# Nanobody mutations at the surface of a GIY-YIG domain-containing protein

The target was a bacterial GIY-YIG domain-containing protein: MTKIYHIYIMSSISGVLYVGVTNNLVRRVWQHKMKLTEGFTKKYNCFKLVYFEEYQDINEAIAREKQLKRWGRLKKENLINKINPKWRDLLEEPNVGR

The starting binder was a nanobody, numbered here sequentially along its chain: QVQLVESGGGLVQPGGSLRLSCAASGFPVALIEMTWVRQAPGKGPEWIADIKFNEATIRDDSTKGRFTISRDNAKNTLYLQMTSLKPEDTALYYCTAKRIVIGRSGSSTEYRGPGTQVTVSS

None of these binders was made or tested, so every structure and binding effect is a prediction.

## CDR2 and the charged contacts of CDR3

Round 1 tried F53L+N54G, and predicted recognition of the target was poorer than in the current lead, the starting design. In the binder's CDR2, Phe53 had rested against target Phe52 and Leu90, and Asn54 against target Pro94. The variant could not be placed reliably on the target, so any explanation is an inference from the old contacts: smaller side chains may have covered this nonpolar patch less well.

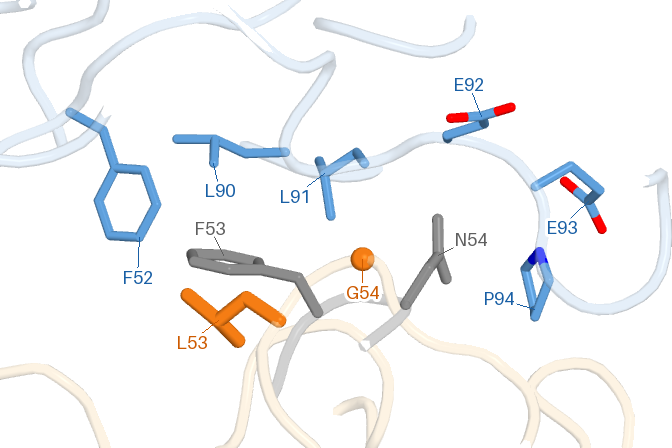
F53L+N54G overlaid on the lead's pose near target Phe52, Leu90 and Pro94, with old side chains gray, new ones orange and target residues blue. These views use one predicted model apiece and draw its polar contacts as dashes; the discussion ignores those that don't recur across predictions.

In round 2, E55Q+R99L pushed predicted binding downward. Binder Glu55 had formed a salt bridge with target Arg88, while binder Arg99 had paired with target Glu54 and lain against target Ile4. No dependable pose emerged, but neutral side chains cannot form salt bridges, which offered a plausible reason.

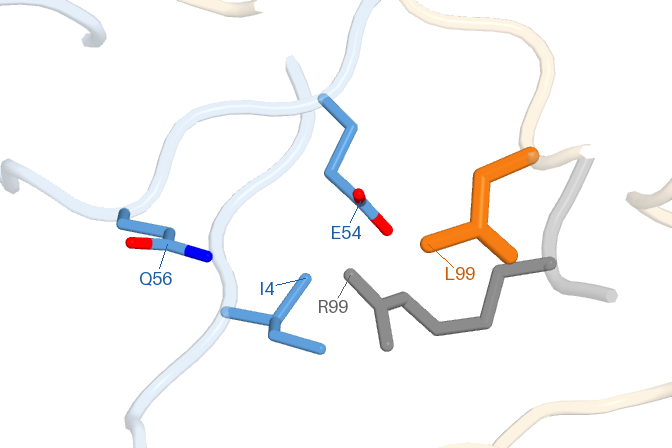
R99L beside target Ile4, Glu54 and Gln56.

In round 3, A30W+R104I was predicted to render the binder less potent at binding the target. Binder Ala30 had only grazed target Leu91. Binder Arg104 had contacted target Glu53 and Arg64 and hydrogen-bonded to target Tyr55. Isoleucine removed a positive charge near the positive Arg64, but also the means to make that bond. With the pose uncertain, the bulky tryptophan was equally suspect.

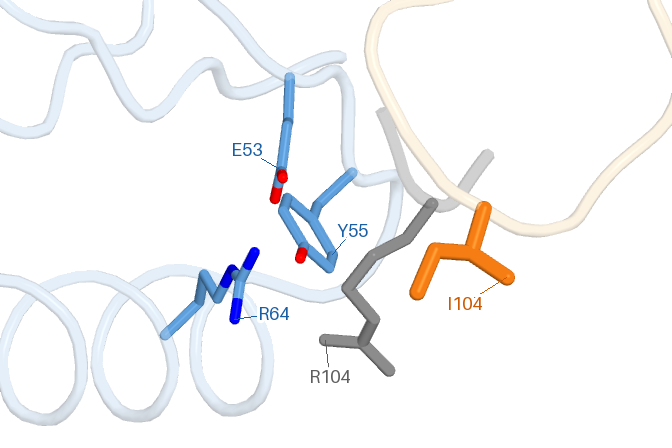
R104I overlaid on the lead's pose near target Glu53, Tyr55 and Arg64.

The F53I+R99Y form, in round 4, gripped the target less tightly in the model. It gave up both the binder's ring beside target Phe52 and Leu90 and its charge opposite target Glu54. Either loss could have mattered, and the new contacts were unresolved.

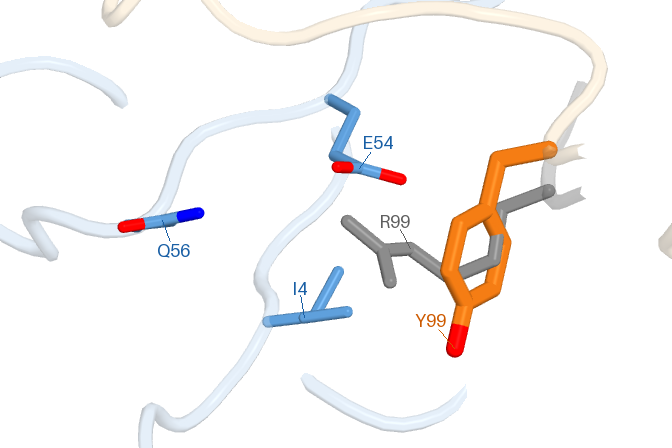
R99Y overlaid on the lead's pose near target Ile4, Glu54 and Gln56.

Round 5's R99Y+V101H+S105Q variant, set against the current lead, was a weaker predicted binder. All three binder positions had faced target Glu54: Arg99 paired with its charge, Val101 brushed it, and Ser105 hydrogen-bonded to its backbone. Losing the charge while enlarging the neighbours may have disturbed this cluster, though no trustworthy pose showed how.

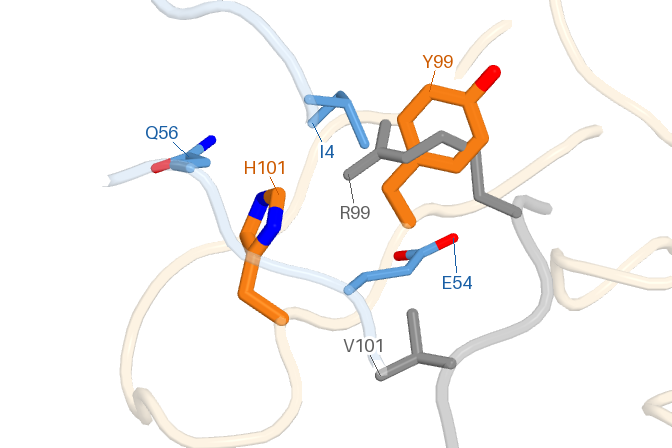
R99Y+V101H beside target Ile4, Glu54 and Gln56.

In round 6's F53L+N54G+R104P variant, computed recognition was poorer than in the current lead. Proline could not reproduce the hydrogen bond from binder Arg104 to target Tyr55, and it restricts a loop's backbone. However, the pose was undetermined and the CDR2 pair had already lost in round 1, so proline's own effect remained unknown.

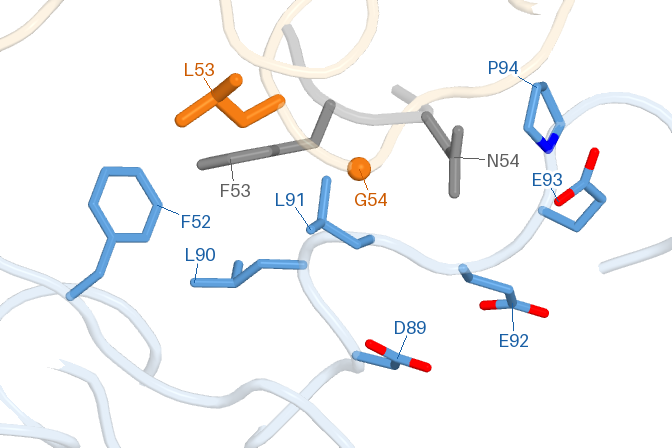
F53L+N54G overlaid on the lead's pose near target Phe52, Leu90 and Pro94.

In round 7, F53W+R99H+I100V lowered predicted binding. Binder Phe53 and Ile100 had both leaned on target Phe52, and one grew while the other shrank. Histidine, shorter than arginine and mostly neutral, was probably a poor partner for target Glu54. The model settled on no clear arrangement.

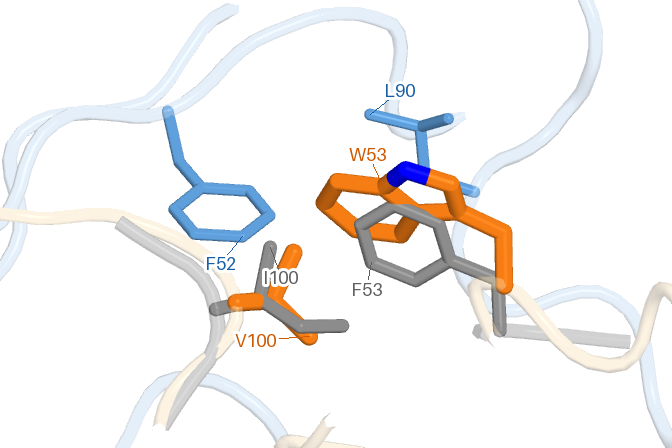
F53W+I100V overlaid on the lead's pose near target Phe52 and Leu90.

## CDR1 and its neighbouring loops

Round 8's F27L+A30F+E55D left the binder less potent in predicted binding. Binder Phe27 had covered target Ile4, and binder Ala30 had sat at the edge of target Leu91. Aspartate kept the charge of binder Glu55 but may have been too short to reach target Arg88. Without a reliable pose, this could not be separated from the size changes in CDR1.

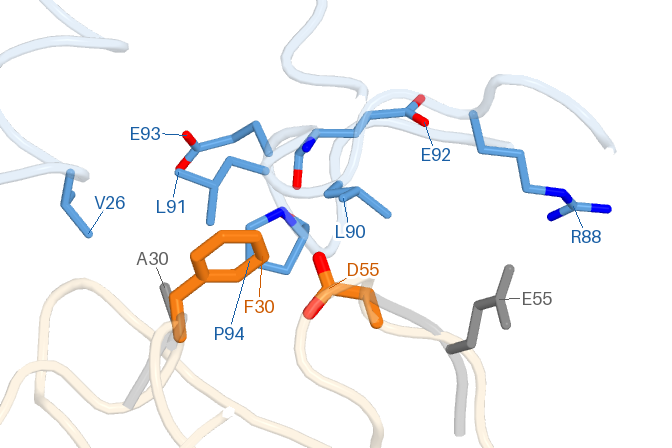
A30F+E55D overlaid on the lead's pose near target Val26, Arg88 and Leu91.

The P28A+N54D form, in round 9, was expected to hold the target less tightly. Binder Pro28 had met target Val26, and binder Asn54 target Pro94. The variant's placement was uncertain, but the added negative charge may have been unwelcome near target Glu92 and Glu93.

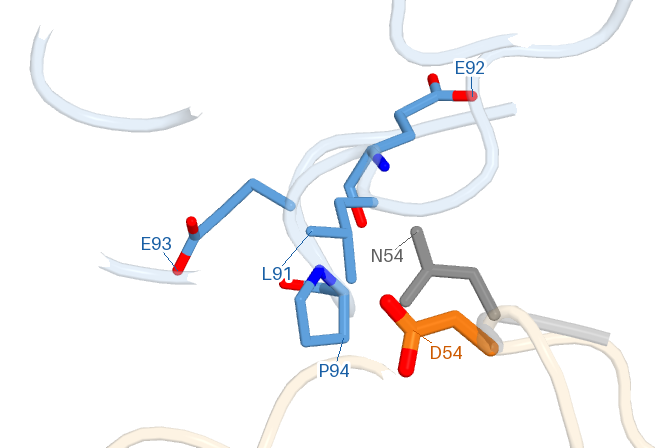
N54D overlaid on the lead's pose near target Glu92, Glu93 and Pro94.

Round 10's F53H+R99Y variant was computed to be a weaker binder than the current lead. It put a more polar ring where the binder had met target Phe52 and Leu90, and again removed the charge that paired with target Glu54. Both were plausible costs, although no firm pose supported either.

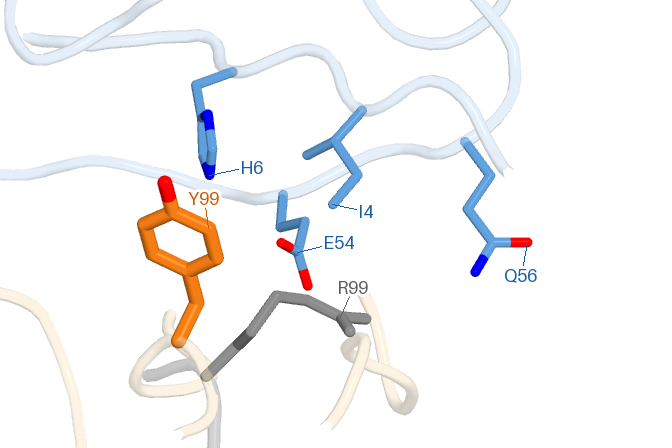
R99Y beside target Ile4, His6, Glu54 and Gln56.

With F27N+R104Y in round 11, modelled recognition fell below that of the current lead. Asparagine offered target Ile4 much less nonpolar surface than binder Phe27 had, and a rigid tyrosine might not have reached target Tyr55 as binder Arg104 did. Where the new side chains lay was unclear.

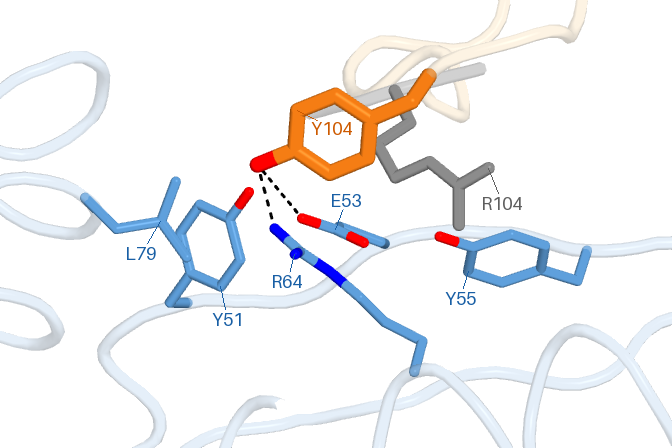
R104Y beside target Glu53, Tyr55 and Arg64.

In round 12, L31I+F53V pushed computed binding down. Binder Leu31 had nestled among target Leu25, Val26 and Leu91, and binder Phe53 against target Phe52 and Leu90. Both replacements stayed hydrophobic but branched closer to the backbone, so shape or reach may have mattered. No convincing pose was found.

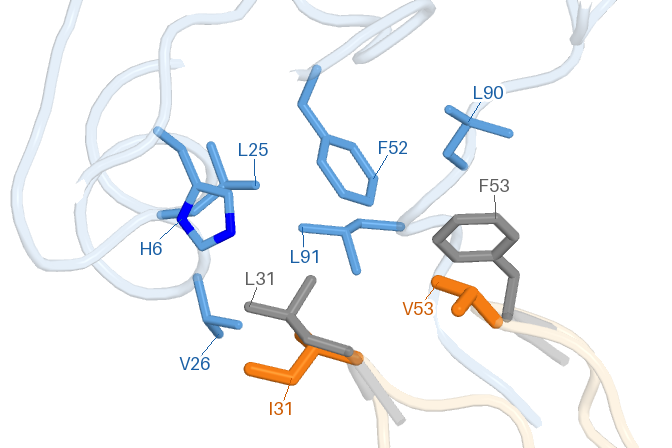
L31I+F53V overlaid on the lead's pose near target Leu25, Val26, Phe52 and Leu90.

In round 13, P28A+I102F rendered the binder far more potent in predicted binding, and it replaced the starting design as the current lead. Binder Ile102 had lain against target Phe52 and Ile83. The new Phe102 lay against target Glu53 and Tyr55, and its backbone hydrogen-bonded to that of target Glu54, in a strand. Binder Ala28 only skimmed target Val26.

The whole pose shifted. Binder Phe53 gained target Ile83, while binder Asn54 reached target Leu90 and hydrogen-bonded to the backbone of target Asp89. Binder Phe27 left target Ile4, and binder Phe53 and Ile100 left target Phe52. A better seat along the strand may explain the gain, but neither mutation was tried alone.

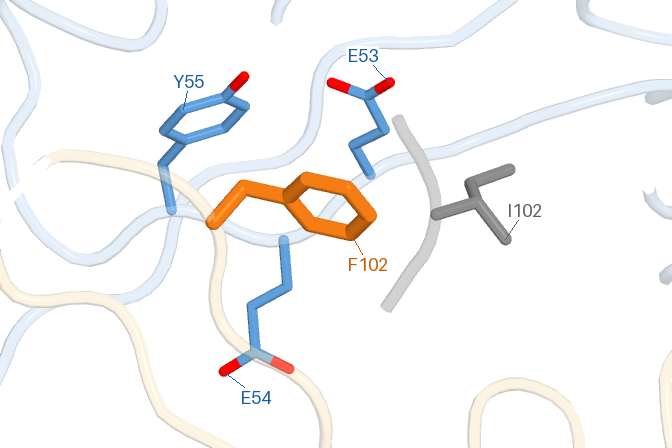
I102F beside target Glu53, Glu54 and Tyr55, with the old binder overlaid on the new pose.

## The target's strand and C-terminal loop

The F53Y+A56I+V101I form, in round 14, was predicted to grip the target more tightly and became the current lead. Binder Tyr53 kept target Ile83 and Leu90 and recovered target Phe52. Binder Ala56 had met only target Val96, whereas Ile56 spread over target Pro94, Asn95 and Val96, with backbone hydrogen bonds to target Asn95 and Gly97. Binder Ile101 touched target Glu54, Tyr55 and Gln56, as valine had.

Elsewhere, binder Arg99 gained contact with target Ile4, and binder Glu55 lost a salt bridge to target Lys86. Broader nonpolar contact and backbone pairing may together have outweighed that loss.

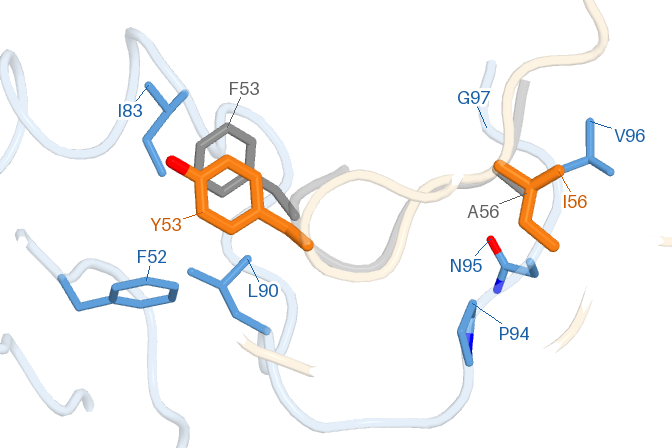
F53Y+A56I beside target Phe52, Ile83, Leu90 and Pro94 through Gly97.

Round 15's I56Q+R99F variant, set against the current lead, was a far weaker predicted binder. Glutamine put a polar group where binder Ile56 had covered target Pro94 and Val96, and phenylalanine could not keep the salt bridge to target Glu54. Either might have undermined the complex, which no longer had a well-defined pose.

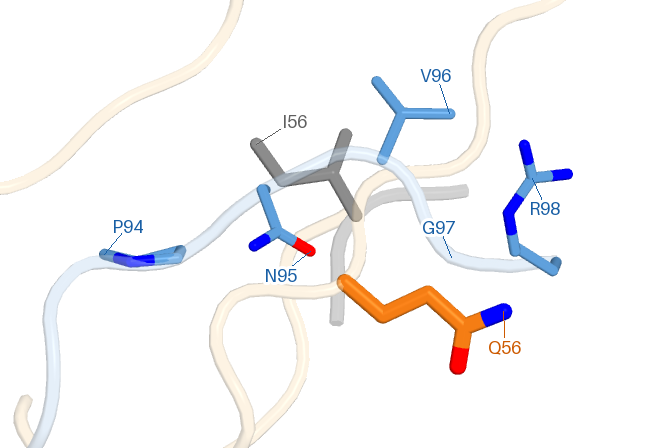
I56Q overlaid on the lead's pose near target Pro94 through Arg98.

In round 16's Y53G+I56G+F102K variant, predicted recognition was far poorer than in the current lead. Binder Gly53 merely brushed target Leu90, Glu92 and Pro94, and binder Gly56 hardly reached target Val96, losing the backbone bonds at that position. Binder Lys102 kept phenylalanine's partners and its backbone bond to target Glu54. The contacts therefore pointed toward the stripped CDR2, without clearing the lysine.

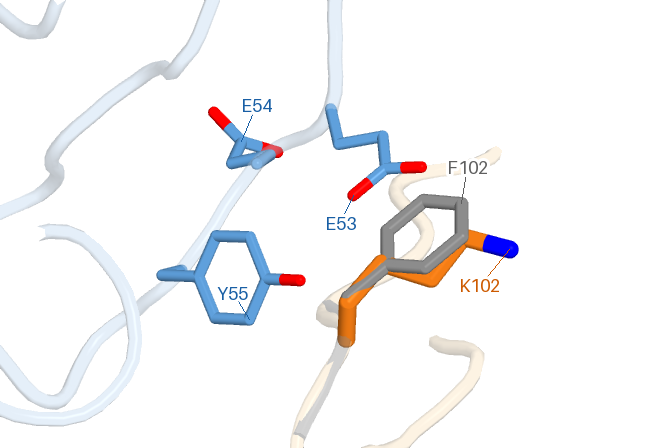
F102K beside target Glu53, Glu54 and Tyr55.

In round 17, I32T+Y53L+F102Y moved predicted binding basically nowhere, and the current lead stayed. Binder Tyr102 preserved the strand contacts, binder Leu53 held target Ile83 and Leu90 but lost Phe52, and binder Thr32 gave up a faint touch on target Glu54. Binder Arg99 also fitted less closely against target Ile4 and Glu54. In possible compensation, binder Leu31 gained target Leu91, while binder Glu55 paired with target Lys86 and contacted target Arg88.

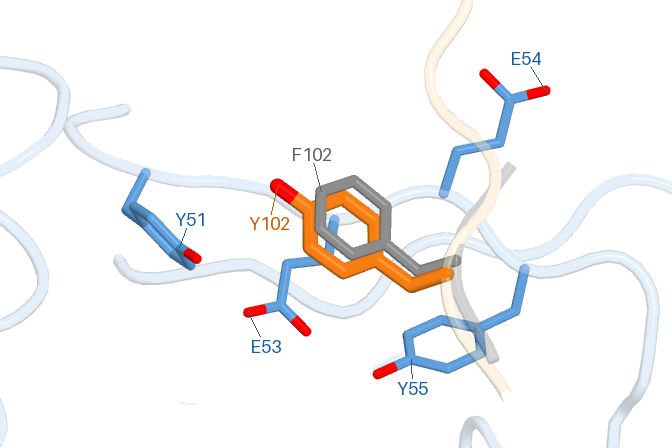
F102Y beside target Tyr51, Glu53, Glu54 and Tyr55.

Round 18's Y53G+I56G+R104S rendered the binder far less potent in modelled binding. The glycines again left only glancing contacts, with target Leu90 and Val96. Binder Ser104 kept the backbone hydrogen bond that arginine made to target Glu60 and added a side-chain bond to it. Since rounds 16 and 18 shared the glycine pair, lost surface and greater flexibility in CDR2 were the likeliest explanation.

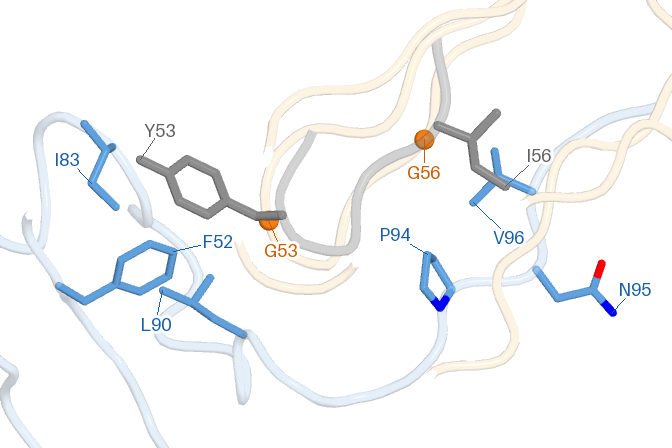
Y53G+I56G beside target Phe52, Ile83, Leu90, Pro94 and Val96.

The N54Y+S107R form, in round 19, gripped the target more tightly in the prediction and became the current lead. Binder Asn54 had touched target Leu90 and Pro94 and bonded to the backbones of target Asp89 and Asn95. Tyr54 instead hydrogen-bonded to target Asn84 and lay among target Asn84, Lys86, Arg88, Asp89, Leu90 and Glu92. A broad ring with a polar tip plausibly suited this largely polar loop. Binder Arg107 just reached target Gln56, where serine had made no lasting contact, but its share of the gain was not isolated.

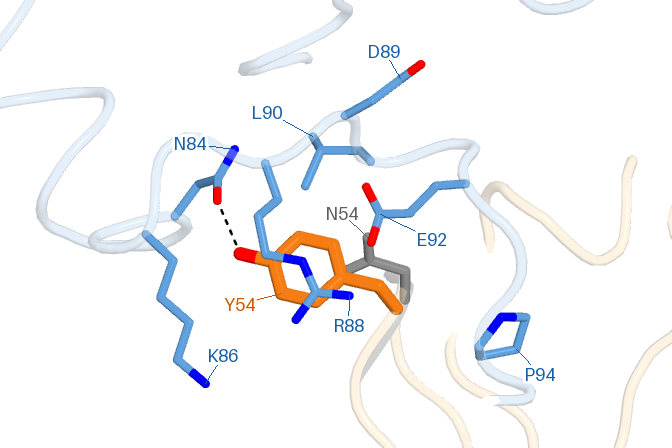
N54Y beside target Asn84, Lys86, Arg88, Asp89, Leu90 and Glu92.

## The whole interface

The best design carried P28A+F53Y+N54Y+A56I+V101I+I102F+S107R and was predicted to bind far better than the start, with a confidently modelled interface.

Its sequence was: QVQLVESGGGLVQPGGSLRLSCAASGFAVALIEMTWVRQAPGKGPEWIADIKYYEITIRDDSTKGRFTISRDNAKNTLYLQMTSLKPEDTALYYCTAKRIIFGRSGRSTEYRGPGTQVTVSS

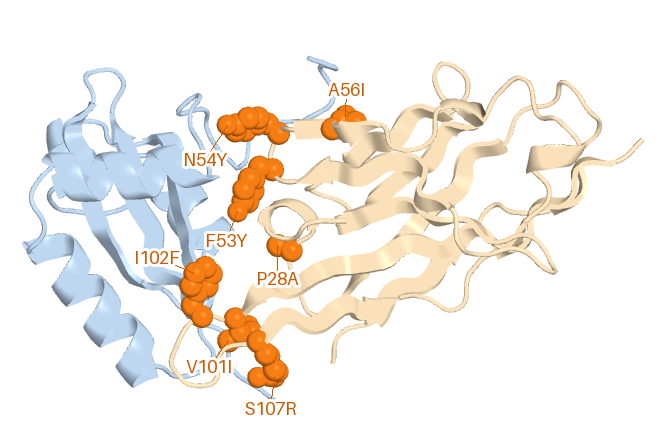
The final complex, with the target pale blue, the binder pale orange and side chains that differ from the start as orange spheres.

Along the target's strand, the predictions favored a closely fitted CDR3. Binder Arg99 supplied a long, positive partner for target Glu54, binder Ile101 covered target Glu54 through Gln56, and binder Phe102 combined backbone pairing with a ring against target Glu53 and Tyr55. Tyrosine appeared acceptable at 102 too. The backbone of binder Arg104 bonded to target Glu60, while hydrophobic Leu31 in CDR1 covered target Leu25, Val26 and Phe52.

In CDR2, the predictions favored substantial side chains: a large, mostly nonpolar residue such as Tyr53 over target Phe52, Ile83 and Leu90, a hydrogen-bonding aromatic at 54 for the loop around target Asn84, and a hydrophobic residue at 56. In the final model, binder Ile56 retained only target Pro94, which binder Ile51 and framework Arg71 also contacted.

The predictions argued against glycines at binder positions 53 and 56 together, and against replacing binder Arg99, since every variant that did so lost ground. Because mutations always came in groups, these preferences apply most safely to the combination: a charged anchor and backbone pairing at the target's strand, with broad side-chain coverage of its nonpolar patch and C-terminal loop.